Interviewer: A tryptophan on a beta strand marks this site on the target, a HicB family antitoxin from a type II toxin-antitoxin system of Acidobacteriota. The binder is a nanobody, and both chains are numbered sequentially, without an antibody scheme.

The target sequence is: MKSEAVSLPVIAGVPLDCSFWLEDDGWSGVCERLSVIVRGGSFEDAKKNMEAALQDHIERVLCEHLGRSSQRIA

The starting nanobody is: QVQLVESGGGLVQAGDSLRLSCAASGLTFSNYEFGWFRQAPGREREFVASIKWSGIPSYGTDSVKGRFAISRDNAKNTMYLQMNSLKPEDTAVYYCAAILRLSSNVWKVYWGQGTQVTVSS

Predicted complex (target, then binder):
């Protein structure tokens, strides 16, 4: 009997609602569902910071789950 | 564990005032920025006001500026929102938020359970 072990890359999209507003010192944004606030000098900067923060958050949660569930996988 | 408990909501008439309170536990109060957000049915949660650890406030819309005042009392681990000249459009659930810096541009938010404010015409 022969077996193969491979790594498969998977890409998934997760739509998340965010709200952005202008404050005295720049832009702020919130993702209520994931409890994240970001700030930036412009709307585009705050949006980029949110995208990065949400990506980091999702990756961290997934890595914790996979590490906890798949401890014996190298 | 961070816990936030809002109080002070209720039913009032247009033109009335209310003061909301947010009691915090499970945190070092002086290290946090605090804020208020509100949510009307069928709408997204909206920023109302925040107050930095230094006491510097920030407000969302021009209609909130001049009517609402955020403050904090570090000795009592409590944040307040004074709401004056209330209007029916201020009707919402008001959420206390404790805001902890994670990095230069990213903060984590801890939410309270909310307190209802209803302003009748």
């Amino acid at each position: 009997m022969k077996s193969e072990a491979v790594s498969l890359p998977v890409i998934a999209g997760v739509p998340l609602d965010c709200s952005f507003w202008l404050e005295d010192d720049g832009w702020s944004g919130v993702c209520e569902r994931l409890s994240v606030i970001v700030r930036g000098g412009s709307f585009e900067d705050a949006k980029k910071n949110m995208e990065a923060a949400l990506q980091d958050h999702i990756e961290r949660v997934l890595c914790e789950h996979l590490g906890r569930s798949s401890q014996r996988i190298a | 564990q961070v816990q936030l408990v809002e109080s002070g909501g209720g039913l009032v008439q247009a033109g009335d005032s209310l003061r909301l309170s947010c009691a915090a536990s499970g945190l070092t109060f002086s290290n946090y920025e605090f804020g208020w957000f509100r949510q009307a049915p069928g709408r997204e949660r909206e920023f109302v006001a925040s107050i930095k650890w230094s006491g510097i406030p920030s407000y969302g819309t021009d209609s909130v500026k001049g009517r609402f005042a955020i403050s904090r009392d570090n000795a009592k681990n409590t944040m307040y929102l004074q709401m004056n000249s209330l209007k029916p459009e201020d009707t919402a659930v008001y959420y206390c938020a404790a805001i902890l810096r994670l990095s230069s541009n990213v903060w984590k938010v801890y939410w309270g359970q909310g307190t209802q404010v209803t302003v009748s015409s």

How do they meet?

Designer: Every structure and outcome here is computed rather than measured. The nanobody's CDR3 pairs backbone to backbone with the target strand running from Ser35 to Arg39. Its framework covers that tryptophan, Trp21, and CDR2 lies by the target's acidic Glu23, Asp24 and Asp25.

Interviewer: Does Ser58Gly, in the binder's CDR2, favour or disfavour binding?

Designer: It strongly disfavours predicted binding. Ser58 hydrogen-bonds to target Glu23, and the mutant has no reliable placement on the target. Glycine removes the hydroxyl and loosens the backbone, and either could be responsible.

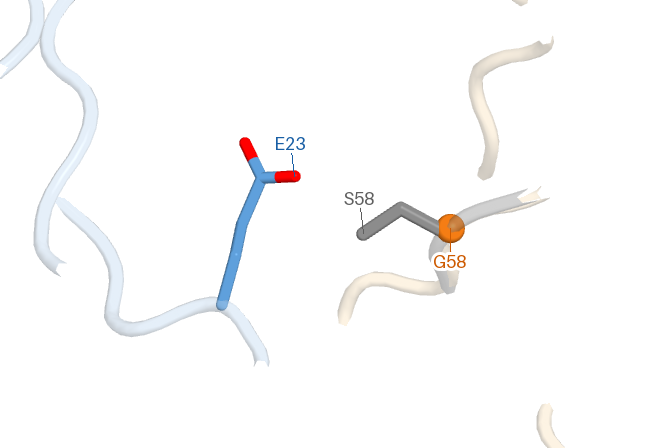
Ser58Gly beside target Glu23, with the old side chain gray, the new residue orange and the target blue. Only one of the repeated predictions is pictured each time, with dashes for its possible hydrogen bonds; the text goes by what most predictions agree on, which may be fewer bonds.

Interviewer: Does Ser104Glu, in CDR3, bring stronger binding than the starting design?

Designer: No, predicted binding weakens greatly, so the start remains our incumbent, the best so far. Ser104 has no steady target contact, so no lost interaction explains why the mutant's position becomes uncertain.

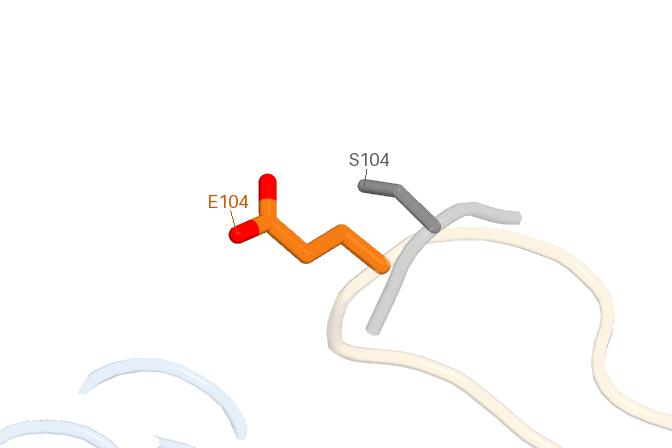
Ser104Glu, with no target residue near enough to draw.

Interviewer: Does Trp53Arg, in CDR2, tend to improve or spoil binding?

Designer: It improves predicted binding, and this mutant becomes the incumbent. Neither residue touches the target consistently. Arginine may suit an exposed position better, or complement the target's acidic stretch from a distance, but the contacts don't settle it.

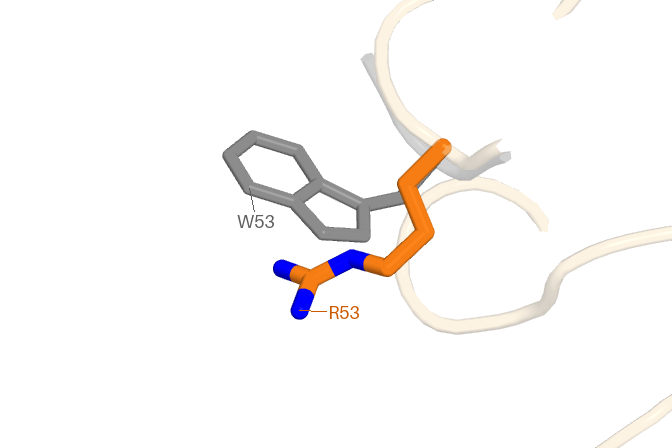
Trp53Arg, with no target residue in close range.

Interviewer: Is a mutant combining Glu33Leu, Ser50Asn, Ser58Val and Asn105Glu predicted to be the better binder?

Designer: No, far worse, with no convincing arrangement on the target. In the incumbent, Glu33 in CDR1 forms a salt bridge with target Arg39. In CDR2, Ser50 grazes target Glu23 and Ser58 hydrogen-bonds to it. Asn105 in CDR3 pairs with the backbone of Arg39 and rests against target Asn49. With all of these altered together, no single mutation can take the blame.

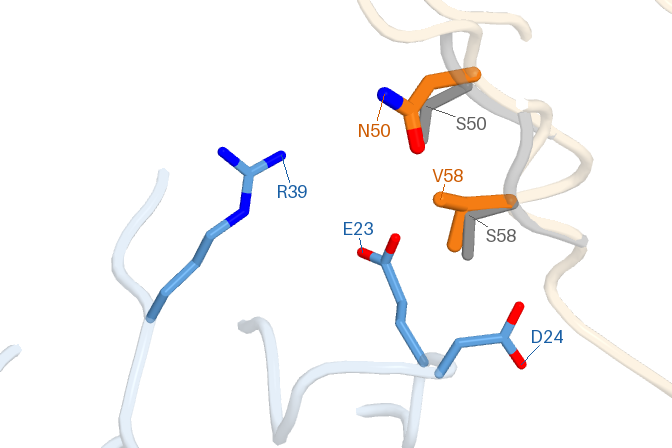
Ser58Val and Ser50Asn, with target Glu23, Asp24 and Arg39.

Interviewer: Back at binder position 53, comment on whether Arg53Pro favours binding.

Designer: It heavily disfavours predicted binding, so arginine stays. Neither residue has a steady contact, and elsewhere the mutant even gains packing of binder Phe37 against target Ile37 and a hydrogen bond from binder Trp111 to target Ser35. The contacts don't explain the loss; perhaps proline's constrained backbone suits CDR2 poorly.

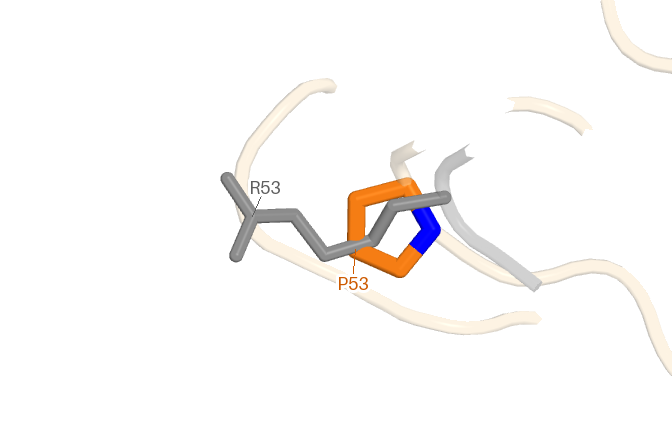
Arg53Pro, with no target residue close enough to show.

Interviewer: Do Ser50Thr, Ser58Gly, Asn105Asp and Val109Tyr together bring stronger binding than the incumbent's?

Designer: No, modelled binding weakens sharply, and no dependable complex emerges. The serines face target Glu23, Asn105 meets target Arg39 and Asn49, and Val109 in CDR3 lies against target Ser35 and Ile37. Tyrosine might crowd that spot, but Ser58Gly is already damaging alone in the starting design, so the others' effects stay unknown.

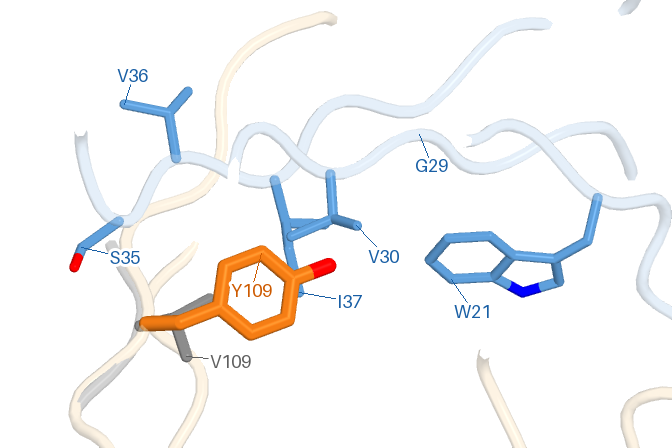
Val109Tyr among target residues including Trp21, Val30, Ser35 and Ile37.

Interviewer: Does Val109Ser alone improve or spoil binding?

Designer: It badly spoils predicted binding. Val109 hydrogen-bonds through its backbone to target Ser35 and nestles against Ser35 and Ile37, whereas the mutant can't be placed with confidence. Serine could make the same backbone bond, so the likely loss is valine's branched, nonpolar side chain, which also favours a strand conformation.

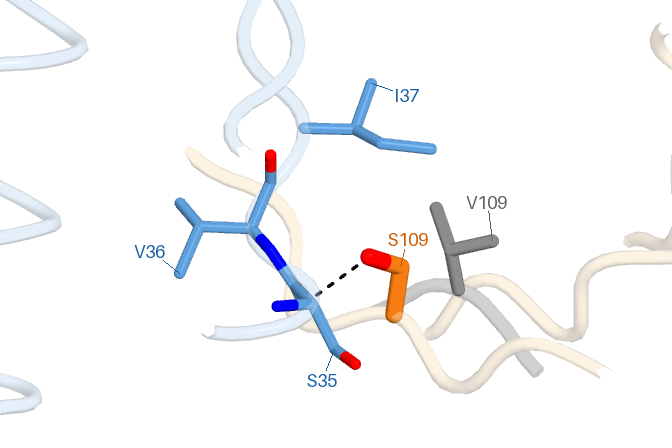
Val109Ser beside target Ser35, Val36 and Ile37.

Interviewer: Is Glu33Leu by itself predicted to give the better binder?

Designer: No, a far worse one, with no settled binding position. Leucine can't replace glutamate's salt bridge to target Arg39, which suggests that this charge pair helps anchor the nanobody.

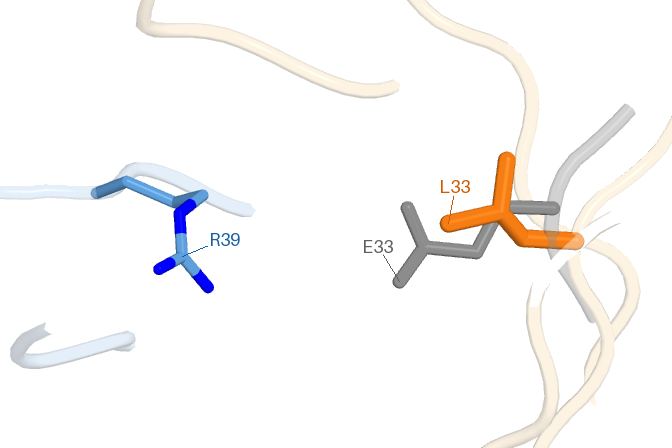
Glu33Leu beside target Arg39.

Interviewer: Does Ile99Met, in CDR3, favour or disfavour binding?

Designer: It favours predicted binding, and joins Trp53Arg in the incumbent. Both side chains press against target Ile37, while binder Trp107 loses its packing with target Val38. Methionine is longer and more flexible, so it may fit Ile37 more comfortably, although it gains no new partner.

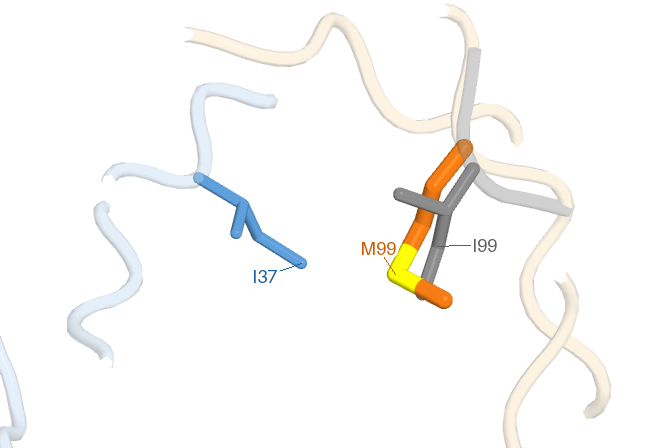
Ile99Met beside target Ile37.

Interviewer: Does Trp107Leu, further along CDR3, strengthen binding?

Designer: No, predicted binding roughly matches the incumbent's, so tryptophan stays. Leucine keeps the backbone hydrogen bond to target Ile37 and the packing against Ile37 and Arg39, suggesting that the large aromatic ring is dispensable. Binder Arg101 also comes near the similarly charged Arg39.

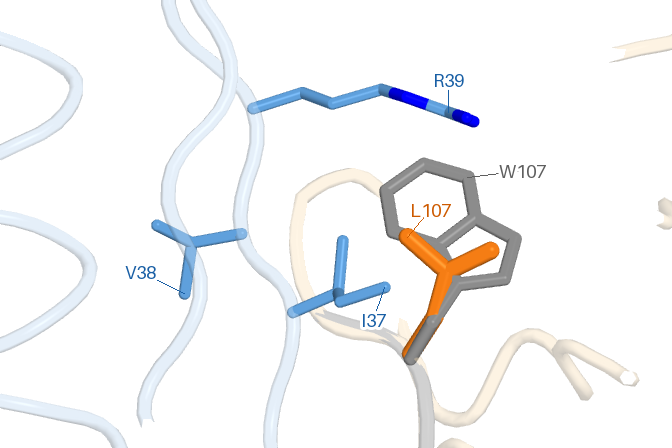
Trp107Leu with target Ile37, Val38 and Arg39.

Interviewer: Next door, does Val106Met tend to improve or spoil binding?

Designer: It tends to spoil it in the predictions, and valine stays. Val106 touches Ala53 in a target helix. Methionine keeps that contact and also reaches target Val36 and Val38, while binder Asn105 gains a hydrogen bond to target Asn49. Those additions don't explain the decline, though fitting the longer side chain may carry a cost.

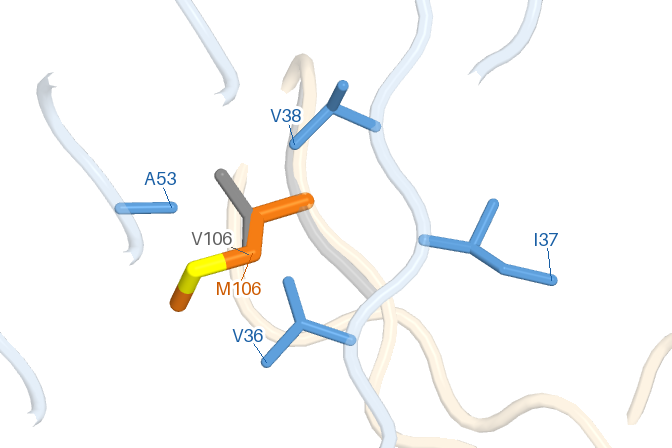
Val106Met with target Val36, Ile37, Val38 and Ala53.

Interviewer: Is the Met99Gln mutant predicted to be the better binder?

Designer: No, it's predicted to be much worse. Glutamine still lies against target Ile37, but the incumbent's hydrogen bond from Ser50 to target Glu23 disappears, as does the packing of binder Asn105 against target Asn49. Glutamine is about methionine's size but polar. Since isoleucine and methionine both serve here, Ile37 seems to want a nonpolar neighbour.

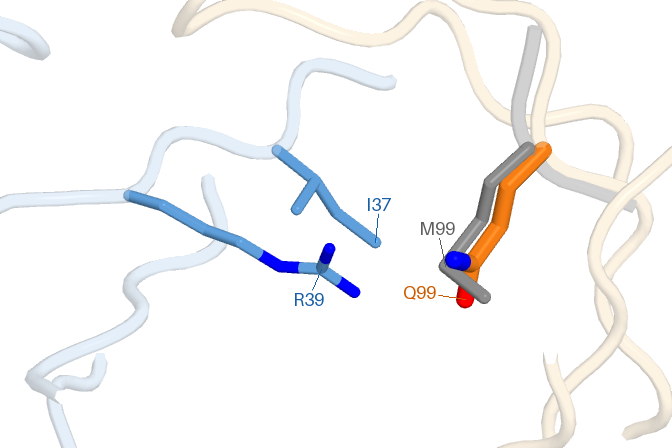
Met99Gln with target Ile37 and Arg39.

Interviewer: Comment on whether Asn105Arg favours or disfavours binding.

Designer: It's predicted to do neither, and asparagine stays. Both residues pair with the backbone of target Arg39 and lean on target Asn49. A backbone hydrogen bond needs no particular side chain, which may explain the tolerance.

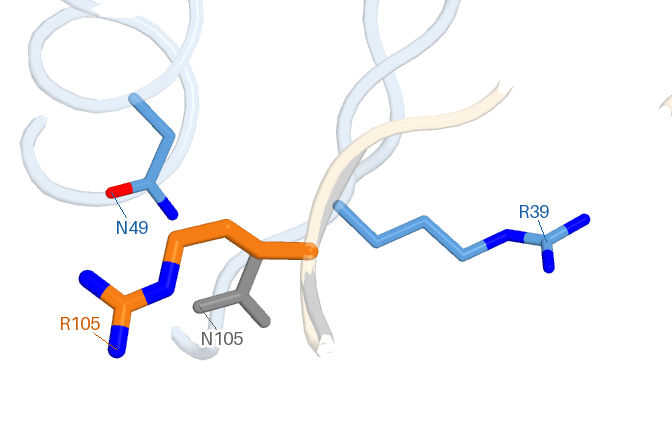
Asn105Arg with target Arg39 and Asn49.

Interviewer: Does Pro57Phe, in CDR2, bring about stronger binding?

Designer: No, computed binding is about level, so the incumbent stands. Proline only brushes target Asp24, and phenylalanine does the same, apparently finding no use for its extra surface.

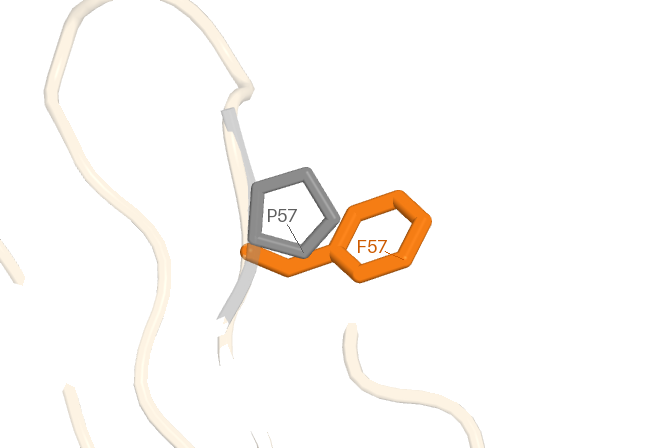
Pro57Phe, with no target residue near enough to draw.

Interviewer: Does Asn31Asp, in CDR1, improve or spoil binding?

Designer: It improves predicted binding and is carried forward. The mutation adds a negative charge with little change of shape. Neither residue has a steady target contact, so the cause is unclear; a longer-range electrostatic effect is one possibility.

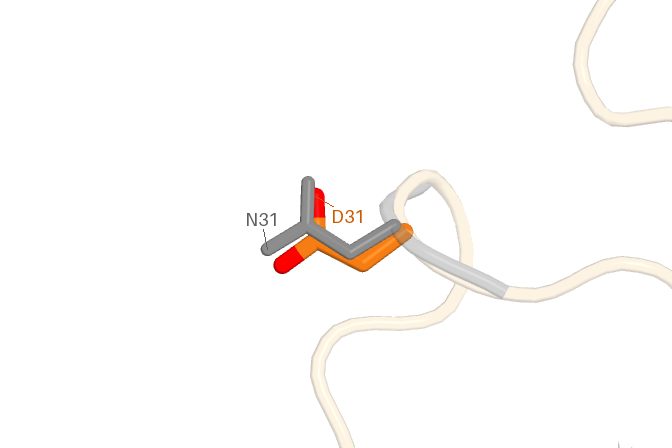
Asn31Asp, with no target residue in close range.

Interviewer: Is a mutant with Lys52Arg in CDR2 and Arg101Gln, Ser104Glu and Lys108Arg in CDR3 predicted to be the better binder?

Designer: Yes, predicted better, and it becomes the incumbent. Arg52, like the lysine, forms a salt bridge with target Asp25 while sitting near the positive Arg39. Binder positions 101 and 104 still lack steady contacts, and 108 still just skims target Ser35. Elsewhere, target Asp24 gains a backbone hydrogen bond from binder Tyr59 and a salt bridge with binder Lys65, while binder Trp111 loses its packing against target Val30.

Closer engagement of the acidic loop may help, but no mutation can be credited individually. Ser104Glu, so damaging alone in the starting design, is part of this gain, so its effect may depend on the surrounding sequence.

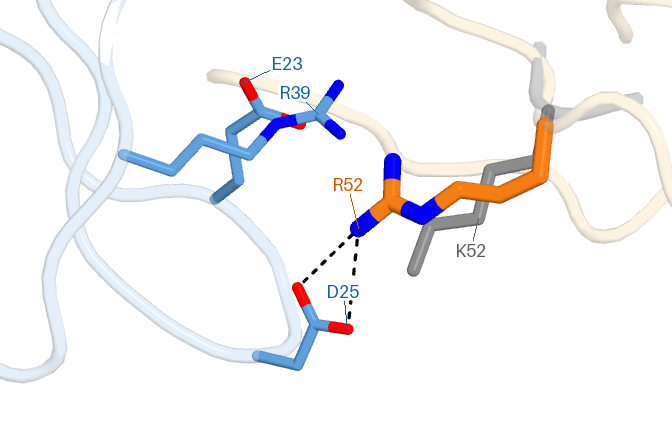
Lys52Arg with target Glu23, Asp25 and Arg39.

Interviewer: Which design is best overall?

Designer: That one, carrying Asn31Asp, Lys52Arg, Trp53Arg, Ile99Met, Arg101Gln, Ser104Glu and Lys108Arg. It's predicted to bind far better than the start, with a confidently modelled interface.

Its sequence is: QVQLVESGGGLVQAGDSLRLSCAASGLTFSDYEFGWFRQAPGREREFVASIRRSGIPSYGTDSVKGRFAISRDNAKNTMYLQMNSLKPEDTAVYYCAAMLQLSENVWRVYWGQGTQVTVSS

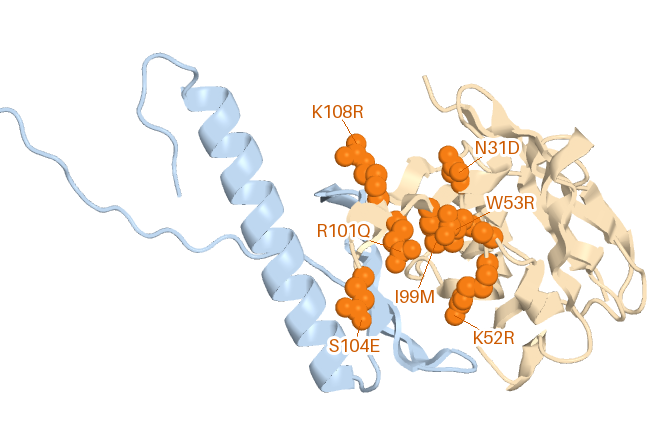
The whole final complex, with the target pale blue, the binder pale orange and side chains that differ from the start as orange spheres.

Interviewer: What does this target want from a binder?

Designer: The predictions favour a CDR3 that pairs with the target strand through the backbone of binder positions 105, 107 and 109, and surrounds target Ile37 with nonpolar side chains. That means methionine at 99, valine at 109, and tryptophan or leucine at 107. Position 105 accepts asparagine or arginine, while 106 prefers valine to methionine. Binder Phe37 and Phe47 cover target Trp21, though no mutant tests them.

Around that core, they favour matched polar partners: binder Glu33 for target Arg39, serines at 50 and 58 for target Glu23, binder Tyr59 and Lys65 for target Asp24, and a positive residue at 52 for target Asp25. Binder Arg53 and Asp31 help without steady contact.

They argue against polar replacements at binder positions 99 and 109, leucine at 33, glycine at 58 and proline at 53, and against assuming that added contacts mean a better binder.